Client: What is the target, and where does the binder sit on it?

Consultant: It is an FAD/FMN-containing dehydrogenase from Chromatiaceae, possibly just one domain of it. The site is a largely hydrophobic patch of helix and loop, with lysines around it. The structures here are models, so every effect on binding is a prediction rather than a measurement.

Client: Here is the target sequence: MPSSFTLLPLMLPALAGTAELQVGDTAPALSLNDQHDTARTTLSVSRFLLFSADKDGSNLADAVLEGQTGETMEQAGIAYVADISAMPAMVTKMFAMPKLRKRPYPVLLGRAAEDTMNLPRQAGQVTVIELNGESVASIAFMSDVSALRARLGLTA

And the starting minibinder, 68 residues long: SFENFSPKMREAFAELMELYEQLREWGFVESEEEREAALRFLYEQAKRMGLSEEEAEEVYQEVLRRVQ

Folding the sequences together gives this model.
Amino acid sequence: MPSSFTLLPLMLPALAGTAELQVGDTAPALSLNDQHDTARTTLSVSRFLLFSADKDGSNLADAVLEGQTGETMEQAGIAYVADISAMPAMVTKMFAMPKLRKRPYPVLLGRAAEDTMNLPRQAGQVTVIELNGESVASIAFMSDVSALRARLGLTA
Amino acid sequence: SFENFSPKMREAFAELMELYEQLREWGFVESEEEREAALRFLYEQAKRMGLSEEEAEEVYQEVLRRVQ
């Protein structure tokens, strides 16, 4: 039970805190609100969890998911999480949220740093977490839209 | 001109410049349409900071000069 009061989590995240996700770990079970303030979970994701943590990664994920809906993503076994916790609140409220609400698929939002802190990230890239049953089969960082669409099975 | 801004006008100018930089960093001023929307938003924010219409216009015009 490492989450006791000795965990001062923001001071000592590595002491008893969340370890970064590794291949072979249990599939991440995130519970986050989407852009419409609907509670969503990643529990039903069967193939890929996509994650962006900055502007360039988010733009890449947008391009990759062009043409998808919540239904087609669910059928493809894909969910998308975006960490927007570093975005200033006024920019989030007035500019980011209106654009996110126009996307026809759920974007699960990390609003606080701890919401996604265990997800690996590289600047300017999309983290691609491949799942095999309830386990993480692979973790990759990708920035090539065509290659990622092909990997996800979204191209003809 | 900026040298003639009151303390309140200088504070608003500094906050608007910071907001613009944040919008730019996060990719919300990449098209002309987005840029126009961002600038309209900044103008309205100047008015919400307690400036008169004339003061807000002066601060806004200085922001425009600096971000072009």
């Amino acid at each position: 039970m490492p989450s006791s009061f000795t965990l001062l989590p923001l001071m000592l995240p590595a002491l008893a805190g969340t370890a970064e996700l590794q291949v072979g770990d249990t599939a991440p079970a995130l519970s986050l609100n989407d852009q419409h303030d609907t509670a969503r979970t990643t529990l039903s994701v069967s193939r890929f969890l996509l994650f962006s943590a900055d502007k360039d990664g988010s733009n890449l994920a947008d391009a990759v998911l062009e043409g998808q809906t919540g239904e087609t993503m669910e059928q493809a076994g894909i969910a998308y999480v975006a960490d927007i916790s570093a975005m200033p609140a006024m920019v989030t409220k007035m500019f980011a949220m209106p654009k996110l609400r126009k996307r026809p698929y759920p974007v699960l939002l990390g609003r606080a740093a701890e919401d996604t802190m265990n997800l690996p990230r590289q600047a300017g890239q999309v983290t691609v977490i491949e799942l095999n049953g309830e386990s993480v089969a692979s973790i990759a960082f990708m920035s090539d839209v065509s290659a990622l669409r092909a990997r996800l099975g979204l191209t003809a | 001109s900026f040298e003639n801004f009151s303390p309140k006008m200088r504070e608003a100018f500094a906050e608007l410049m910071e907001l613009y930089e944040q919008l730019r960093e996060w990719g919300f001023v990449e098209s002309e349409e987005e840029r126009e929307a961002a600038l309209r938003f900044l103008y309205e924010q100047a008015k919400r900071m307690g400036l008169s219409e004339e003061e807000a216009e002066e601060v806004y015009q200085e922001v425009l000069r600096r971000v072009q």

How do they meet?

Consultant: From the binder's first helix, L19, Q22, L23 and W26 cover target A86, M87, P88, M90, V91 and F95. Binder F28 reaches in from the following loop, and A38, F41 and Q45 in the second helix lie along target M90, M94 and F95. Binder E30 and E34 form salt bridges with target K55 and K99, respectively. Each design is compared with the reference, meaning the best so far, which begins as this sequence.

Client: What does E25→W + W26→M do to the binder?

Consultant: It is expected to be a far weaker binder. Originally E25 only grazes target K55, while W26 rests against target A86 and M87. The new design has no reliable docked model. Trading a flat ring for flexible methionine may be the cost, but the two replacements cannot be separated.

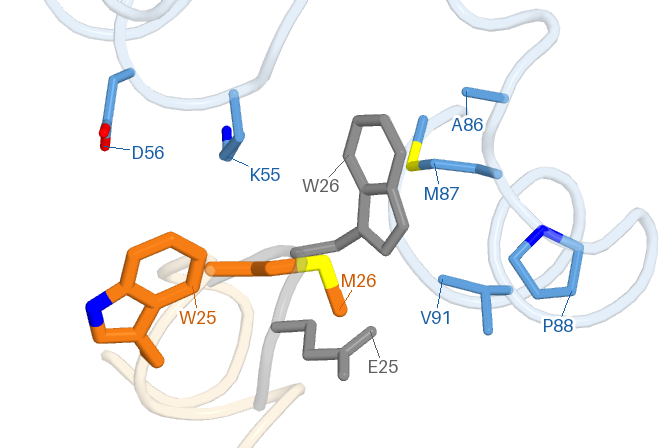
Binder E25→W + W26→M near target K55, A86 and M87, with old side chains gray, new ones orange and target residues blue. The close-ups each come from a single predicted structure, whose polar contacts are dashed; the text follows the consensus of the predictions, so the two can differ.

Client: And L23→Y + E34→Q + A38→G?

Consultant: Together they are predicted to destabilize the complex severely. In the reference, L23 touches target V91 and F95, A38 touches F95, and E34 pairs with target K99. No trustworthy placement emerges afterward. Crowding by tyrosine, the missing charge and a helix loosened by glycine are all possible causes.

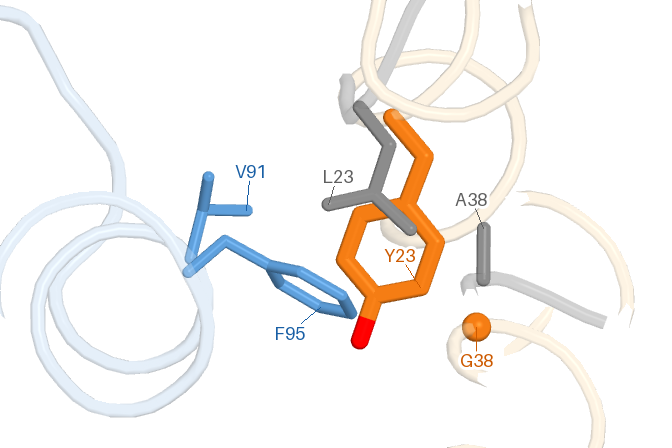
Binder L23→Y and A38→G beside target V91 and F95.

Client: What about F28→K?

Consultant: That is predicted to be very harmful. The phenylalanine nestles among target M87, V91, F95, A96 and K99, whereas the lysine version cannot be positioned with any certainty. A positive charge probably suits neither the greasy surroundings nor the neighboring target lysine.

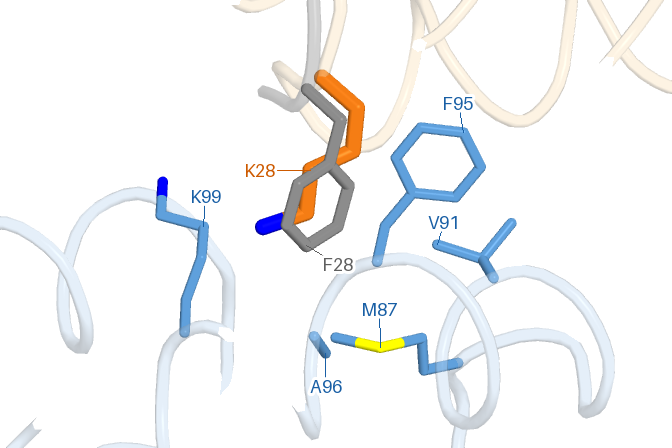
Binder F28→K among target M87, V91, F95, A96 and K99.

Client: How does W26→A fare?

Consultant: This design is expected to be a much weaker binder, and its position on the target becomes uncertain. Alanine presumably leaves bare the surface that tryptophan covers at target A86 and M87.

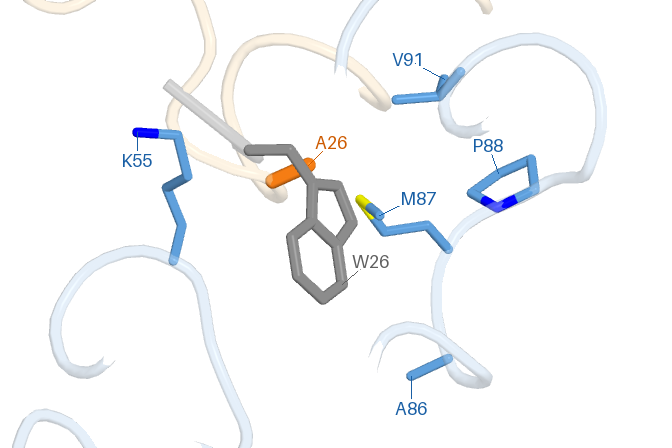
Binder W26→A near target A86, M87 and P88.

Client: And F28→L?

Consultant: It is predicted to destabilize the complex. Leucine keeps target F95 and A96 but gives up the ring's contacts with M87, V91 and K99. Binder W26 gains target I84, and the backbone of binder G27 hydrogen-bonds to K99, yet binder L19 loses target M90 and binder F41 loses target M94. Hydrophobic character alone seems insufficient here.

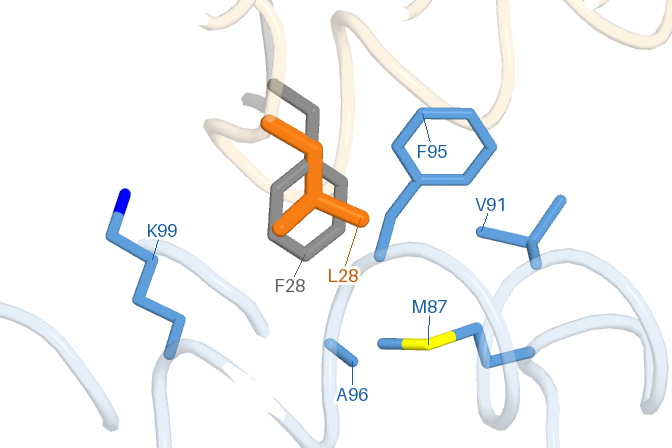
Binder F28→L with target M87, V91, F95, A96 and K99.

Client: What happens with Q22→N + W26→E?

Consultant: The pair is predicted to be strongly harmful. Q22 lies against target P88 and W26 against target A86 and M87, but the altered binder finds no dependable fit. Glutamate is a poor chemical match for that nonpolar loop, though the shorter asparagine may contribute too.

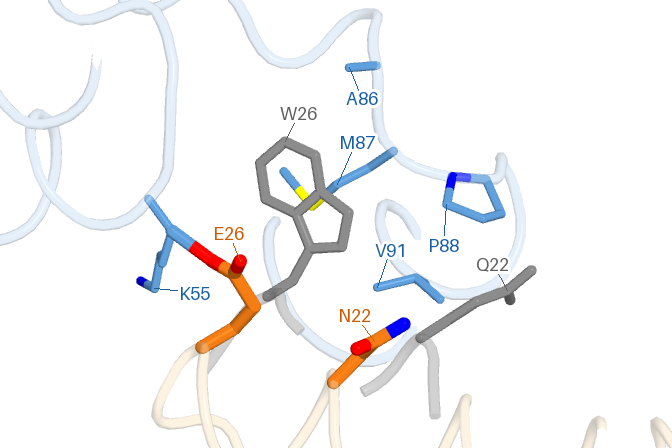
Binder Q22→N + W26→E near target A86, M87 and P88.

Client: And E25→A + E34→Y?

Consultant: That is expected to be a weaker binder. Position 25 just brushes target K55 with either side chain. Tyrosine at 34 leans on target K99 but cannot keep the salt bridge, and a new one appears between binder E33 and target K102. The lost charge pair is a plausible cause, although it is not isolated.

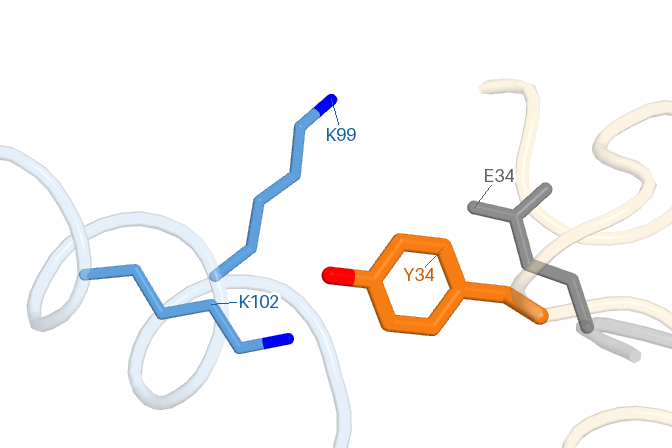
Binder E34→Y beside target K99 and K102.

Client: What does W26→L give?

Consultant: It is predicted to destabilize the complex greatly, leaving no credible docked arrangement. Leucine is hydrophobic, but it probably cannot reproduce the broad face that tryptophan presents to target A86 and M87.

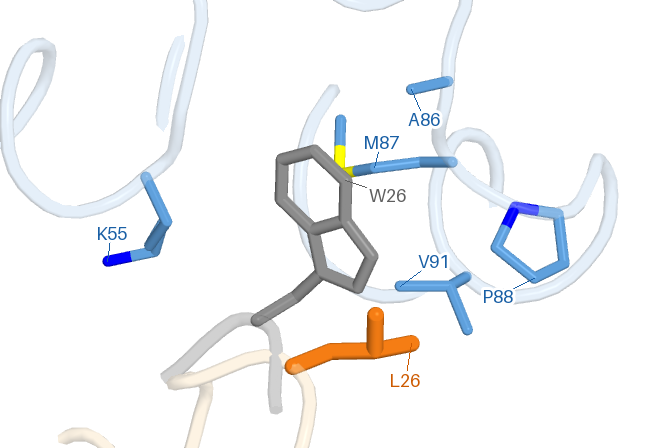
Binder W26→L near target A86, M87 and P88.

Client: How about L23→G + F28→V?

Consultant: This is expected to be a stronger binder, and it becomes the reference. Glycine only skims target V91 and F95, which leucine contacts fully, and valine keeps just F95 and A96 from the phenylalanine's partners. Meanwhile binder Q22 gains target V91, binder V29 gains F95, and the G27 backbone hydrogen-bonds to target K99, though binder F41 loses target M90. Less bulk may let neighboring residues settle closer, but neither replacement earns the credit alone.

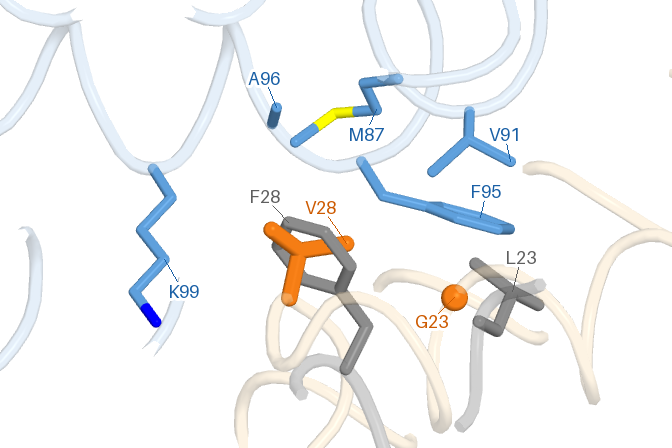
Binder L23→G + F28→V with target M87, V91, F95, A96 and K99.

Client: From there, what does Q22→E + F41→Y do?

Consultant: The combination is predicted to be harmful. Glutamate retains target V91 but loses P88, while tyrosine retains target M94 and P98 but loses F95. Both replacements add polarity against nonpolar surface, so either could be responsible.

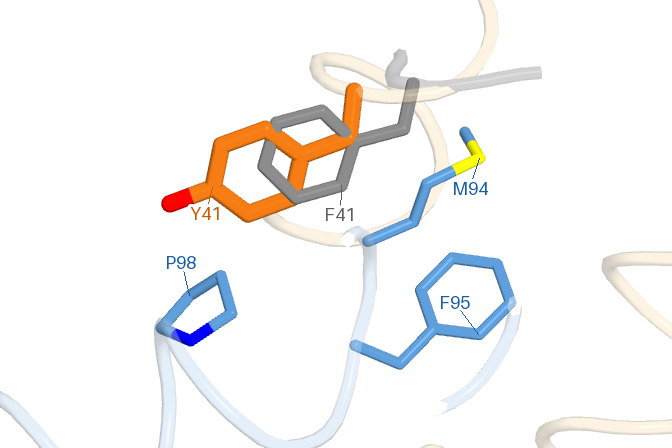
Binder F41→Y beside target M94, F95 and P98.

Client: And F41→A?

Consultant: That replacement is predicted to stabilize the complex, so it is carried forward into the reference. Phenylalanine contacts target M94, F95 and P98, whereas alanine has only a light touch on M94 and F95. Binder L19, however, now reaches F95. Removing the ring may let that target residue sit more comfortably between the binder's helices.

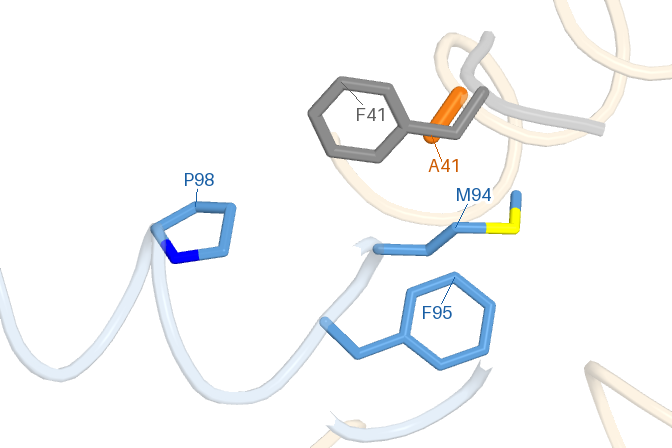
Binder F41→A beside target M94, F95 and P98.

Client: What of L19→Y + V29→A + A38→V?

Consultant: A far weaker binder is expected. Tyrosine meets target M90, M94 and F95, as leucine does, and position 38 still meets F95. Position 29 loses its hold on F95, while binder A41 gains one. Those modest shifts hardly explain so large a drop, though extra bulk at 19 and 38 might crowd the site.

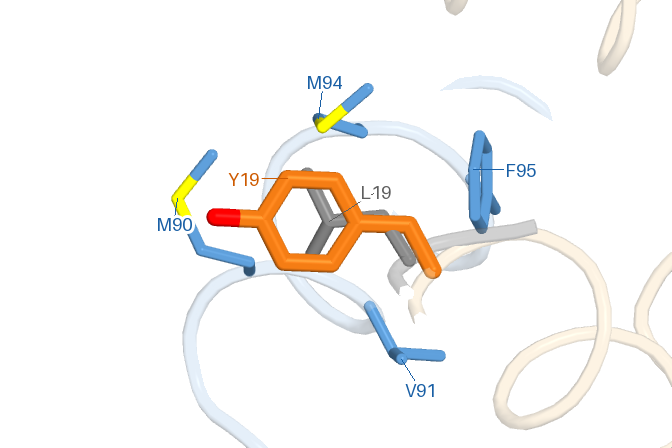
Binder L19→Y against target M90, V91, M94 and F95.

Client: And W26→F + E30→Q + E34→D?

Consultant: The trio is predicted to be helpful and becomes the reference. Phenylalanine covers target A86, M87 and P88, just as tryptophan does by this stage. Position 30 trades its salt bridge with target K55 for a hydrogen bond to target N59, and aspartate preserves the contact and salt bridge with target K99. Binder V28 gains target M87, while the G27 backbone bond to K99 disappears. The ring and the charge at 34 both survive, but which replacement supplies the gain is unresolved.

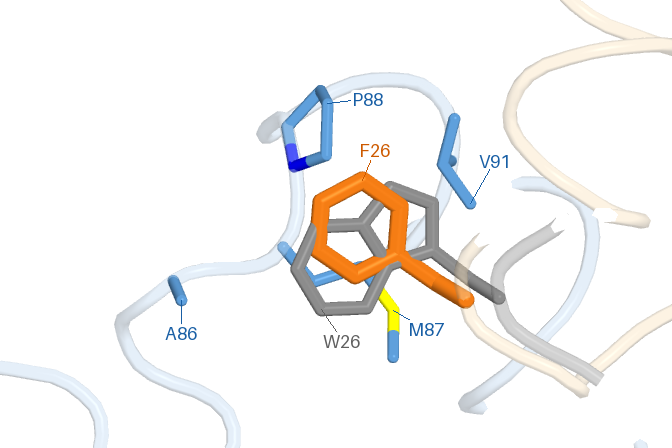
Binder W26→F against target A86, M87, P88 and V91.

Client: What does Q45→E change?

Consultant: It is predicted to be harmless, with no real gain, so the reference stands. Both side chains rest on target M94, although binder L19 loses its own contact there. The two residues have similar shapes, and the added charge apparently matters little.

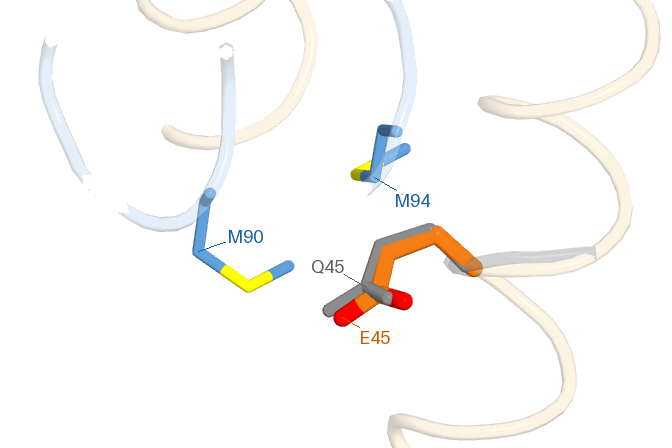
Binder Q45→E near target M90 and M94.

Client: And F26→I?

Consultant: Isoleucine is predicted to destabilize the complex. It keeps target P88 and picks up V91, but abandons A86 and M87. Binder V28 gains target K55, while binder Q22 loses P88 and binder Q30 loses its bond to target N59. Together with the alanine and leucine designs, this suggests that the target loop prefers a flat aromatic face.

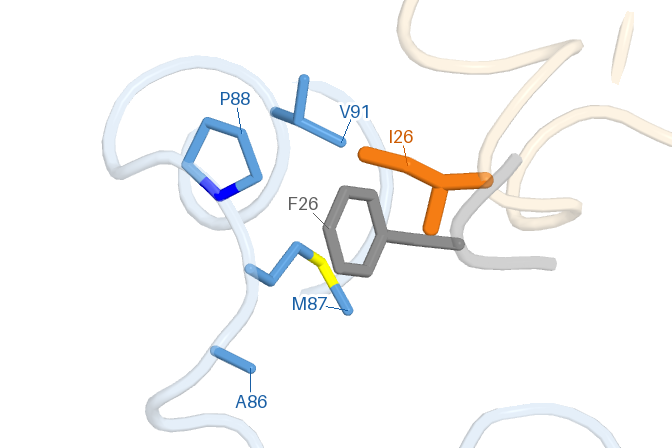
Binder F26→I with target A86, M87, P88 and V91.

Client: How does V29→I + V67→T compare?

Consultant: Predicted binding is essentially unchanged, and neither replacement is kept. Isoleucine contacts target F95 as valine does, so an extra carbon seems tolerated. Position 67, in the binder's third helix, has no lasting target contact either way.

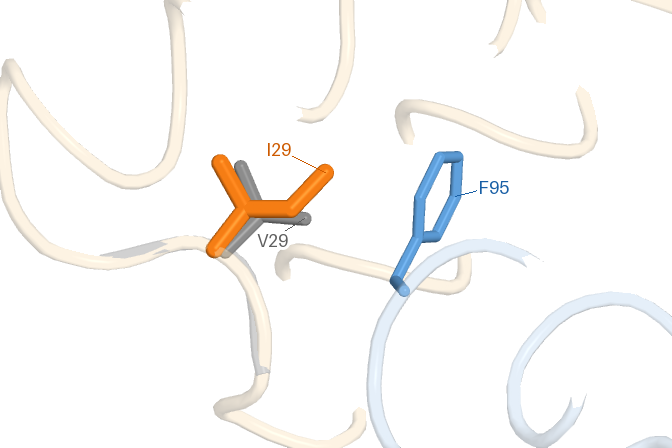
Binder V29→I beside target F95.

Client: What about G23→R?

Consultant: That is expected to be a much weaker binder. Where glycine lightly touches target V91 and F95, arginine presses against F95, and binder V29 loses its contact with that ring. A long, charged side chain probably intrudes on a tight hydrophobic space.

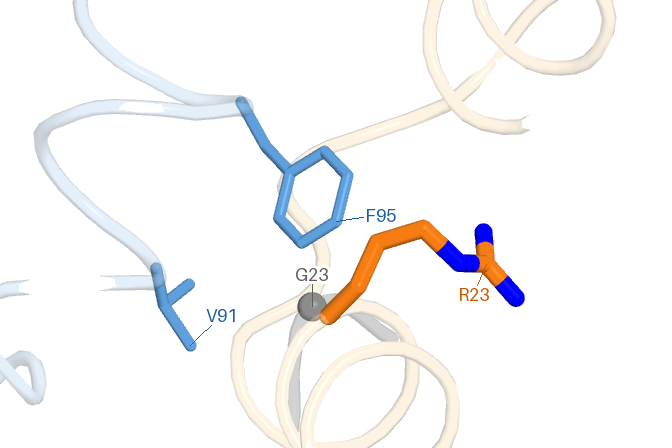
Binder G23→R beside target V91 and F95.

Client: And D34→Y + A38→G?

Consultant: These are predicted to be very harmful. Tyrosine contacts target K99 and R103 and hydrogen-bonds to R103, but forfeits aspartate's salt bridge with K99. Glycine keeps only a faint touch on target F95, where alanine sits firmly. Binder A41 gains target M94, but binder L19 loses F95 and binder Q30 loses its bond to target N59. Both the missing charge and the missing methyl group could matter.

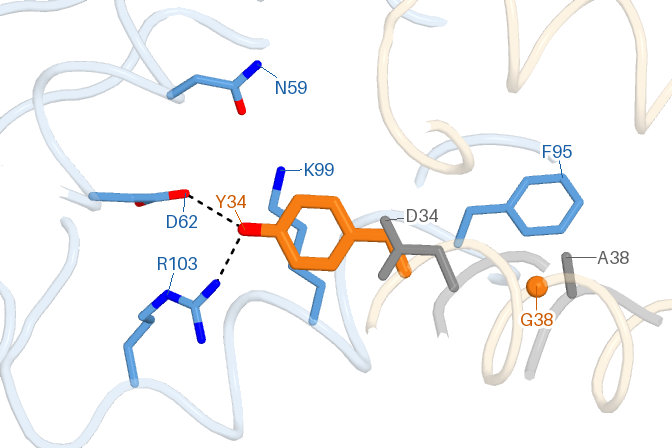
Binder D34→Y + A38→G with target N59, F95, K99 and R103.

Client: Which design is best overall?

Consultant: The one carrying L23→G + W26→F + F28→V + E30→Q + E34→D + F41→A. It is expected to be a far stronger binder than the start, and its interface is modeled with confidence.

Its sequence is: SFENFSPKMREAFAELMELYEQGREFGVVQSEEDREAALRALYEQAKRMGLSEEEAEEVYQEVLRRVQ

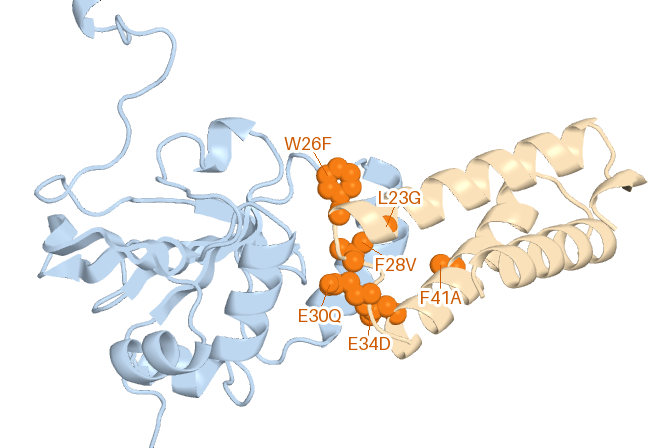
The final complex, with the target pale blue, the binder pale orange and side chains that differ from the start as orange spheres.

Client: So what does this target want from a binder?

Consultant: The predictions favor a close hydrophobic fit around target F95, supplied by binder L19, V28, V29, A38 and L42. Binder Q22 covers target P88 and V91, and position 45 accepts glutamine or glutamate against target M94. Position 26 needs an aromatic ring over target A86, M87 and P88. Small residues are favored nearby: alanine at 41, and glycine at 23 in combination with valine at 28.

At the edges, the predictions favor an acid at binder 34 facing target K99. Every design lacking it is predicted to be weaker, though each carries other replacements. The best design also links binder E33 to target K102, Q30 to target N59, and the V28 backbone to K99.

They argue against arginine at 23, lysine or leucine at 28, and nonaromatic residues at 26. Glycine at 38 and tyrosine at 19, 23 or 41 are also suspect, but only on evidence from combined replacements.